Substitutions in a minibinder against a NifU-family FeS assembly protein

The starting design, an 84-residue minibinder, sat with its fifth strand paired against a strand near the C-terminus of the target, a NifU-family SUF system FeS assembly protein from an unclassified Planktothrix. All structures and binding outcomes here were computed, and none came from an assay.

Target sequence: MNFPPSQRHISQQVILEHAQKPRHRGKTNPIHLSQEQNNPYCGDIVQLTIELDSTGDLIKDIKFEGRGCAVSMASADLMAEVLRGKTITESLLIIQDFLNLIQGNYQFNQPFEKLNVFTTIVQFPIRMKCAALSWSTLETALKSYLHNPILIECERRSHLSS

Starting design: SLEMRVGSVSVIMRHVFRDGRHFVRVPLEDGDKEFVADVSLENGKYIAALRPLGEVSERALRKIIRVLLENINLAIDILERAMQ

Modelled complex:
Amino acid sequence: MNFPPSQRHISQQVILEHAQKPRHRGKTNPIHLSQEQNNPYCGDIVQLTIELDSTGDLIKDIKFEGRGCAVSMASADLMAEVLRGKTITESLLIIQDFLNLIQGNYQFNQPFEKLNVFTTIVQFPIRMKCAALSWSTLETALKSYLHNPILIECERRSHLSS
Amino acid sequence: SLEMRVGSVSVIMRHVFRDGRHFVRVPLEDGDKEFVADVSLENGKYIAALRPLGEVSERALRKIIRVLLENINLAIDILERAMQ
Repeated sequence: MNFPPSQRHISQQVILEHAQKPRHRGKTNPIHLSQEQNNPYCGDIVQLTIELDSTGDLIKDIKFEGRGCAVSMASADLMAEVLRGKTITESLLIIQDFLNLIQGNYQFNQPFEKLNVFTTIVQFPIRMKCAALSWSTLETALKSYLHNPILIECERRSHLSS
Repeated sequence: SLEMRVGSVSVIMRHVFRDGRHFVRVPLEDGDKEFVADVSLENGKYIAALRPLGEVSERALRKIIRVLLENINLAIDILERAMQ
């Protein structure tokens, strides 16, 4: 299904703005999580750093570096913008919804409507991979953090053993 | 929530109820080294799930594990009160 030319033009303007004037490029300080992935089909590289809050539950900040096409860079900037302040669990759900959006199987409602610009731009498989790169990179970092703790069996200590 | 200091290590313990589970979340900080442990009751055993935030040395990790285990009764007390 093709989109009207005016809707495609507006989406292209949003993409170019976020690619040319990103708000979230750089590295977090401190760095609590980091992850890098590349897309060998278009040569894109995305490097993410994440700051968590002191509970380890909330994404306080996300920043990106790397190089790539306007779609991959704009996608990284928009991802960082919308996922700041979300929990890790909320972020993983939103990541899945975004991956469905670029495949044409989802559309965001408020407050994430800005992400729908990728529906009109990413109609071809190679552009889908560019749009997905930062989101899959973040998913990898968050899943590794959640699913690979150091597990310690513990028990009450006796007061006599002090 | 409970706050304390063990030597150079700052420790917070607070009960969390999330997704039908009770656990005690334990942030631990030693200077710029940060960790989070979640203490829960799993299949009749107390388990601490420890996550470093960022890169940490093996020495820093062993120190944090020692501090956590030396004070584990406090976390277990909080967890048991929340679960009754």

Binder residues Tyr46, Ala48 and Leu50 made backbone hydrogen bonds with target Cys154, Ile152 and Ile150, respectively. Just beyond them, the binder's Arg51 and the following loop met target Tyr145, Leu146 and His32. The binder's helix covered Ile150 and Ile152 with hydrophobic side chains and ran on to target Arg156 and Arg157, while binder Arg18 and Arg25 formed salt bridges with target Asp57. Each candidate carried one binder substitution and was compared with the template, the best design so far.

Candidate 1. Swapping in phenylalanine in place of Arg51, on the fifth strand, left a much weaker predicted binder. The arginine had rested against target Tyr145 and Pro149 while hydrogen bonding to the backbone of Tyr145 and Leu146. The ring lay against all three residues but had no donor to offer, suggesting that hydrophobic contact could not replace those bonds. Binder Pro27 also lost touch with target Ser54.

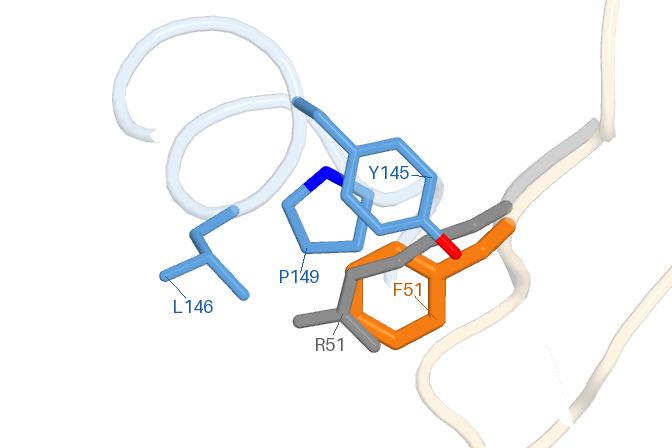
Phenylalanine in place of binder Arg51 near target Tyr145, Leu146 and Pro149, with the old side chain gray, the new one orange and target residues blue. Throughout, dashed lines are the polar contacts of just the one model drawn; only those that persist from model to model count as bonds in the text.

Candidate 2. Leucine was modeled in place of Ala49, on the same strand, and appeared to impair binding. It kept the alanine's contact with target Pro149 and reached Leu151 too, but binder Lys45 stopped packing against target Glu153, and the Pro27 contact went. The extra bulk may have disturbed the fit between the paired strands.

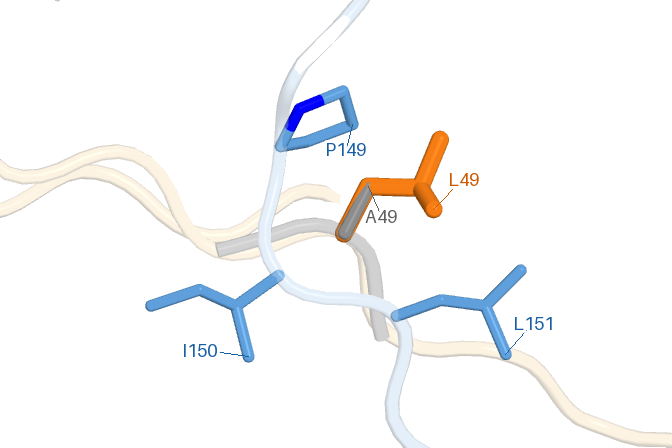
Leucine in place of binder Ala49, with target Pro149, Ile150 and Leu151.

Candidate 3. Tyrosine in place of Gly54, in the loop after that strand, greatly weakened predicted binding. The glycine had made a backbone hydrogen bond with target His32. The tyrosine lost it and only grazed Ile31 and His32, and the Pro27 contact was again absent. Glycine allows close approaches and backbone angles that other residues resist, and this loop probably needed one or the other.

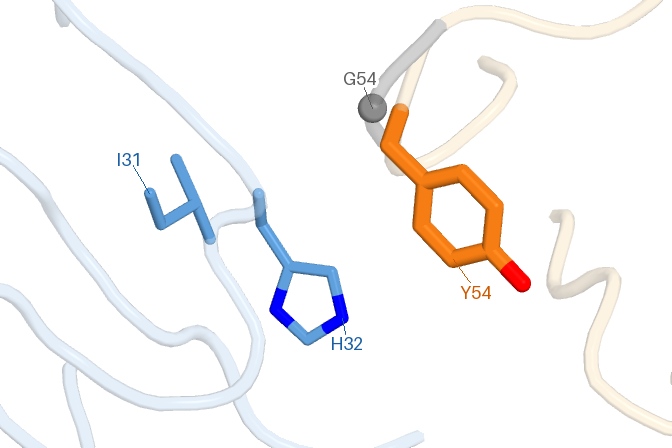
Tyrosine in place of binder Gly54, with target Ile31 and His32.

Candidate 4. Benchmarked against the template, the variant with valine in place of Ala49 came out far lower in predicted binding. Like leucine, valine added target Leu151 to the contact with Pro149, but binder Arg51 lost its hydrogen bond to target Leu146, and Pro27 let go of Ser54. Valine is smaller than leucine yet fared worse, so branching close to the backbone may have been especially awkward here.

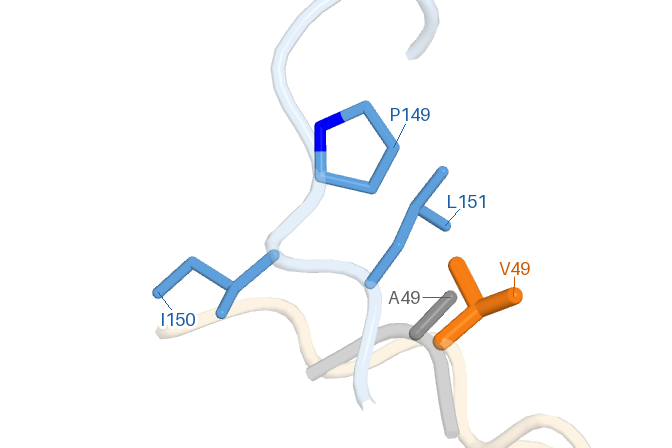
Valine in place of binder Ala49, with target Pro149, Ile150 and Leu151.

Candidate 5. For glutamate in place of Arg25, on the third strand, the model expected binding to hold roughly steady. Contact with target Thr55 survived, but the salt bridge to Asp57 became a meeting of like charges, and binder Leu50 stopped packing against target Ile152. The contacts did not explain this tolerance, though binder Arg18 still paired with Asp57 and may have cushioned the change.

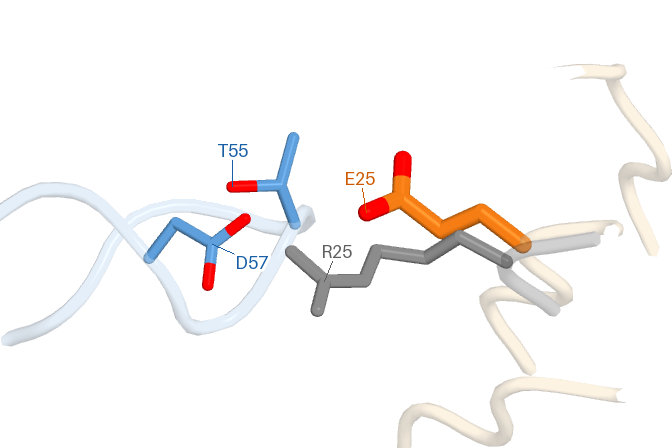
Glutamate in place of binder Arg25, with target Thr55 and Asp57.

Candidate 6. Putting glutamate in place of Asp77, on the helix, gave about as good a predicted binder. The aspartate's salt bridge with target Arg156 disappeared, and the longer side chain found no lasting partner. Binder Glu80 also paired with Arg156, which perhaps made one bridge dispensable. The Pro27 contact vanished here too, so its loss alone was unlikely to explain the earlier declines.

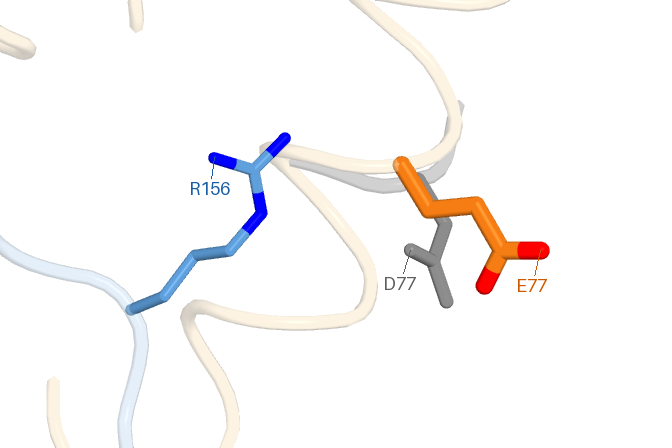
Glutamate in place of binder Asp77, with target Arg156.

Candidate 7. Asparagine, modeled in place of Arg51, appeared to impair binding severely. It still touched target Tyr145 and Pro149, but both hydrogen bonds to the target backbone were gone. Together with the phenylalanine result, this suggested that the site wanted a donor with arginine's reach, and possibly its charge, since carbonyls at the end of a helix, as here, suit a cation.

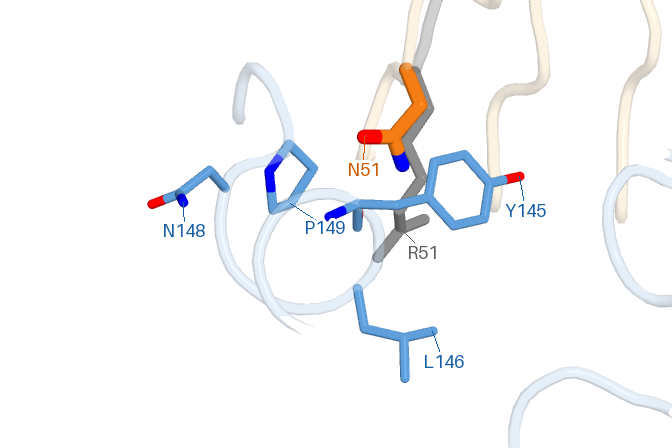
Asparagine in place of binder Arg51, with target Tyr145, Leu146, Asn148 and Pro149.

Candidate 8. Threonine in place of Ala48, on the pairing strand, left predicted binding essentially as it was. Both residues held target Ile152 through a backbone hydrogen bond, and threonine added no contact, while that of Pro27 dropped out. A bond made by the main chain would be largely indifferent to a modest change of side chain.

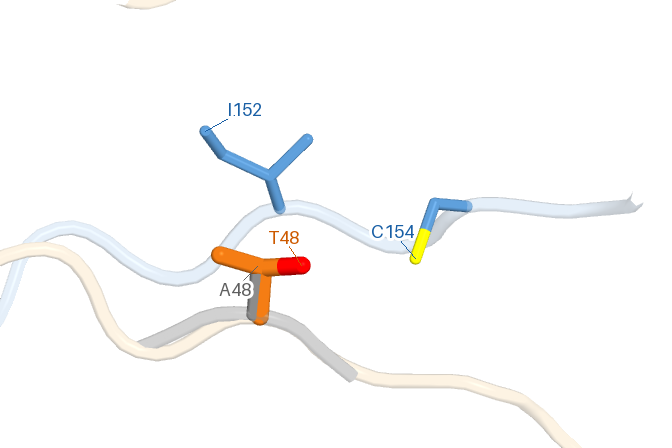
Threonine in place of binder Ala48, with target Ile152 and Cys154.

Candidate 9. With leucine in place of Ile65, on the helix, the design stood about level with the template in predicted binding. Either isomer lay against target Ile152. Binder Ala48 gained contact with that residue as Leu50 lost it, and Pro27 left Ser54. The hydrophobic cover over Ile152 seemed able to rearrange at little cost.

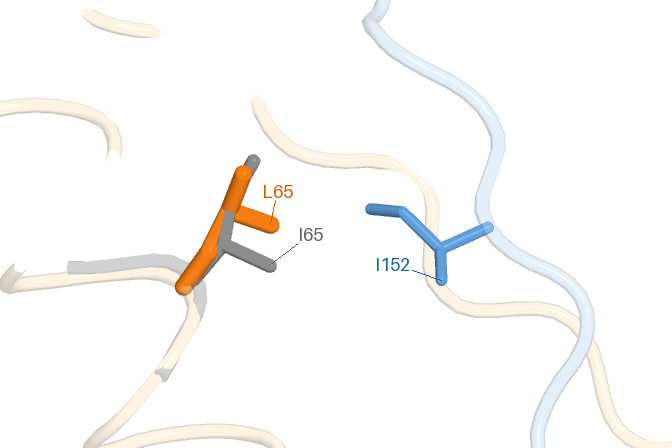
Leucine in place of binder Ile65, with target Ile152.

Candidate 10. For asparagine in place of Glu34, on the fourth strand, the model expected binding to rise sharply, and this became the template. The glutamate had hydrogen bonded to target His32, whereas the asparagine made no persistent target contact, and the Pro27 contact was lost as well. The contacts therefore did not account for the gain. Removing a charge that was costly to shield from water was one possibility, but it went untested.

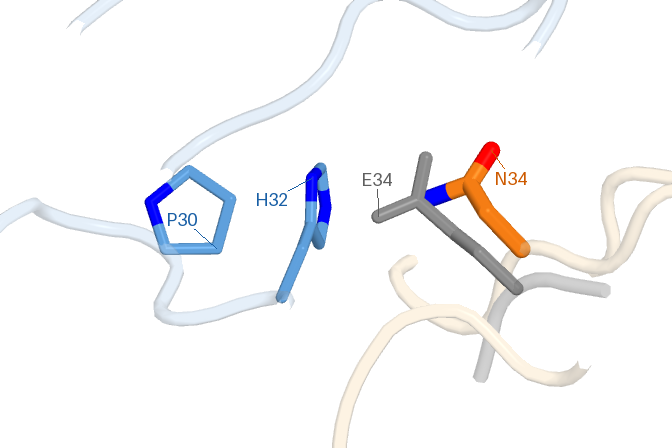
Asparagine in place of binder Glu34, with target Pro30 and His32.

Candidate 11. Exchanging in aspartate in place of Asn73, on the helix, left a predicted binder about equal to the new template. Like the asparagine, it lay against target Arg156 and Arg157 and hydrogen bonded to the backbone of Arg157. The added negative charge formed no salt bridge with either arginine, so shape and hydrogen bonding seemed to matter more than charge.

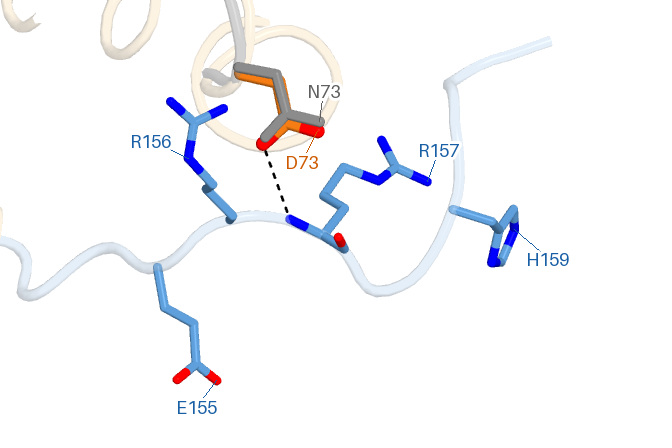
Aspartate in place of binder Asn73, with target Glu155, Arg156, Arg157 and His159.

Candidate 12. Lysine was modeled in place of Arg25 and appeared to enhance binding, so it joined Asn34 in the template. In the preceding template, the arginine had made only the salt bridge with target Asp57. Lysine kept that bridge, settled against Thr55 and hydrogen bonded to its backbone, while binder Pro27 regained target Ser54. Since glutamate had been tolerated here, the gain more likely came from this closer fit to the loop than from positive charge as such.

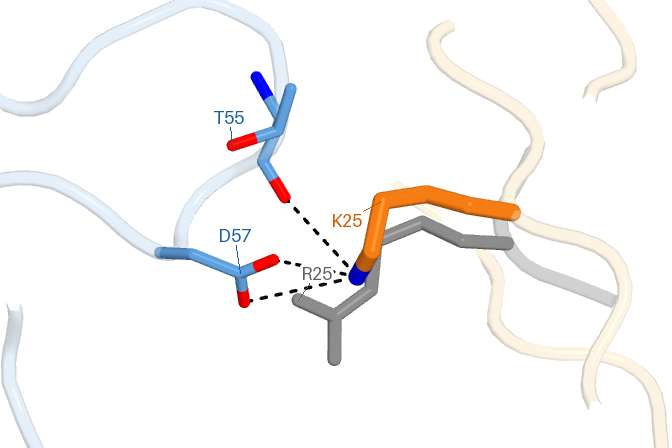
Lysine in place of binder Arg25, with target Thr55 and Asp57.

Candidate 13. Valine in place of Ala48 made little difference to predicted binding. The backbone bond to target Ile152 persisted, although binder Leu50 lost its packing on that residue. As with threonine, a branched side chain was accommodated, in contrast to neighboring position 49. Adjacent strand residues point to opposite faces of a sheet, so the two probably had different amounts of room.

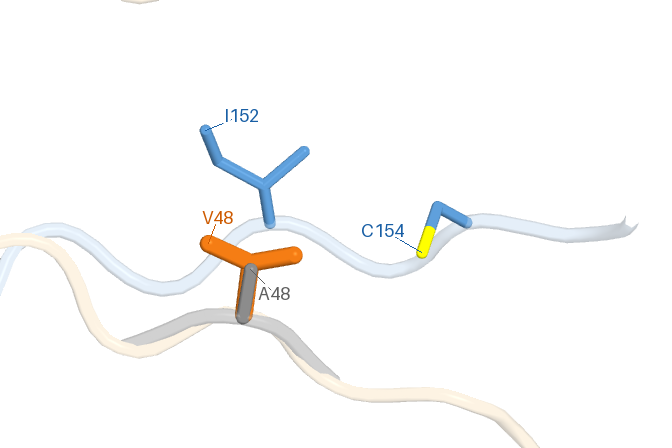
Valine in place of binder Ala48, with target Ile152 and Cys154.

Candidate 14. Set against the template, the variant with asparagine in place of Gly54 fell far behind in predicted binding. The backbone bond to target His32 was lost again, leaving only slight contact with Ile31 and His32. Elsewhere, binder Ile76 picked up target Glu155 and Pro27 lost Ser54. Asparagine often stands in for glycine in turns, so its poor showing, alongside tyrosine's, hinted that there was little room for any side chain.

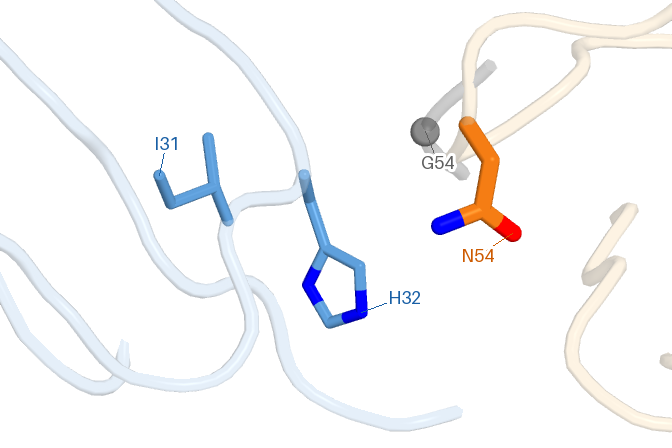
Asparagine in place of binder Gly54, with target Ile31 and His32.

Candidate 15. For arginine in place of Glu80, late in the helix, the model expected binding to stay about the same. The salt bridge with target Arg156 gave way to two positive charges close together, and binder Leu50 lost contact with target Ile152. Binder Asp77 kept its own bridge to Arg156, and long side chains at the rim can probably ease repulsion by turning toward solvent.

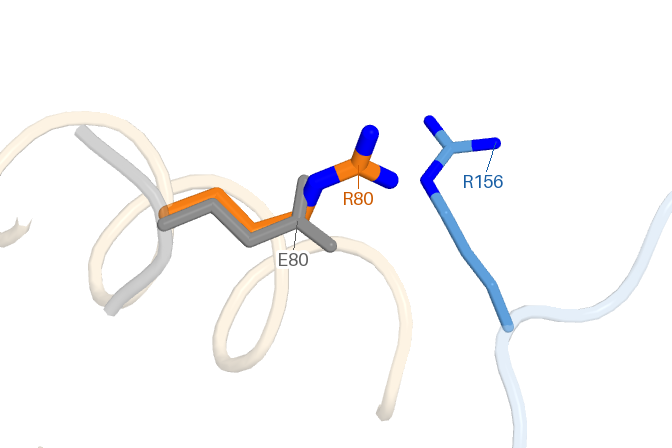
Arginine in place of binder Glu80, with target Arg156.

The best design was candidate 12, with asparagine in place of Glu34 and lysine in place of Arg25. It was predicted to bind far better than the starting design, and its interface was modeled with confidence.

Final design: SLEMRVGSVSVIMRHVFRDGRHFVKVPLEDGDKNFVADVSLENGKYIAALRPLGEVSERALRKIIRVLLENINLAIDILERAMQ

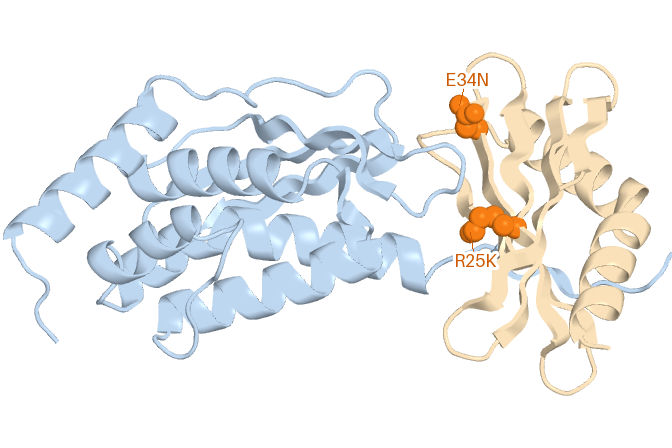
The whole final complex, with the target pale blue, the binder pale orange and the side chains that differ from the start as orange spheres.

Against this target, the predictions favored a binder strand paired with target Ile150, Ile152 and Cys154, backed by hydrophobic helix residues at 61, 65, 69 and 72, although of those only 65 was varied. The most demanding binder positions lay at one end of that strand: a small alanine at 49 beside target Pro149, an arginine at 51 reaching the backbone of Tyr145 and Leu146, and a glycine at 54 bonded to His32. Larger side chains at 49 or 54, and replacements that gave up the hydrogen bonds at 51, were the changes to avoid. The predictions also favored neutral asparagine over glutamate at binder position 34, and lysine at 25 against target Thr55 and Asp57. Binder positions 48, 65 and 73 accepted modest changes, and either salt bridge to target Arg156 could be given up singly with little predicted cost.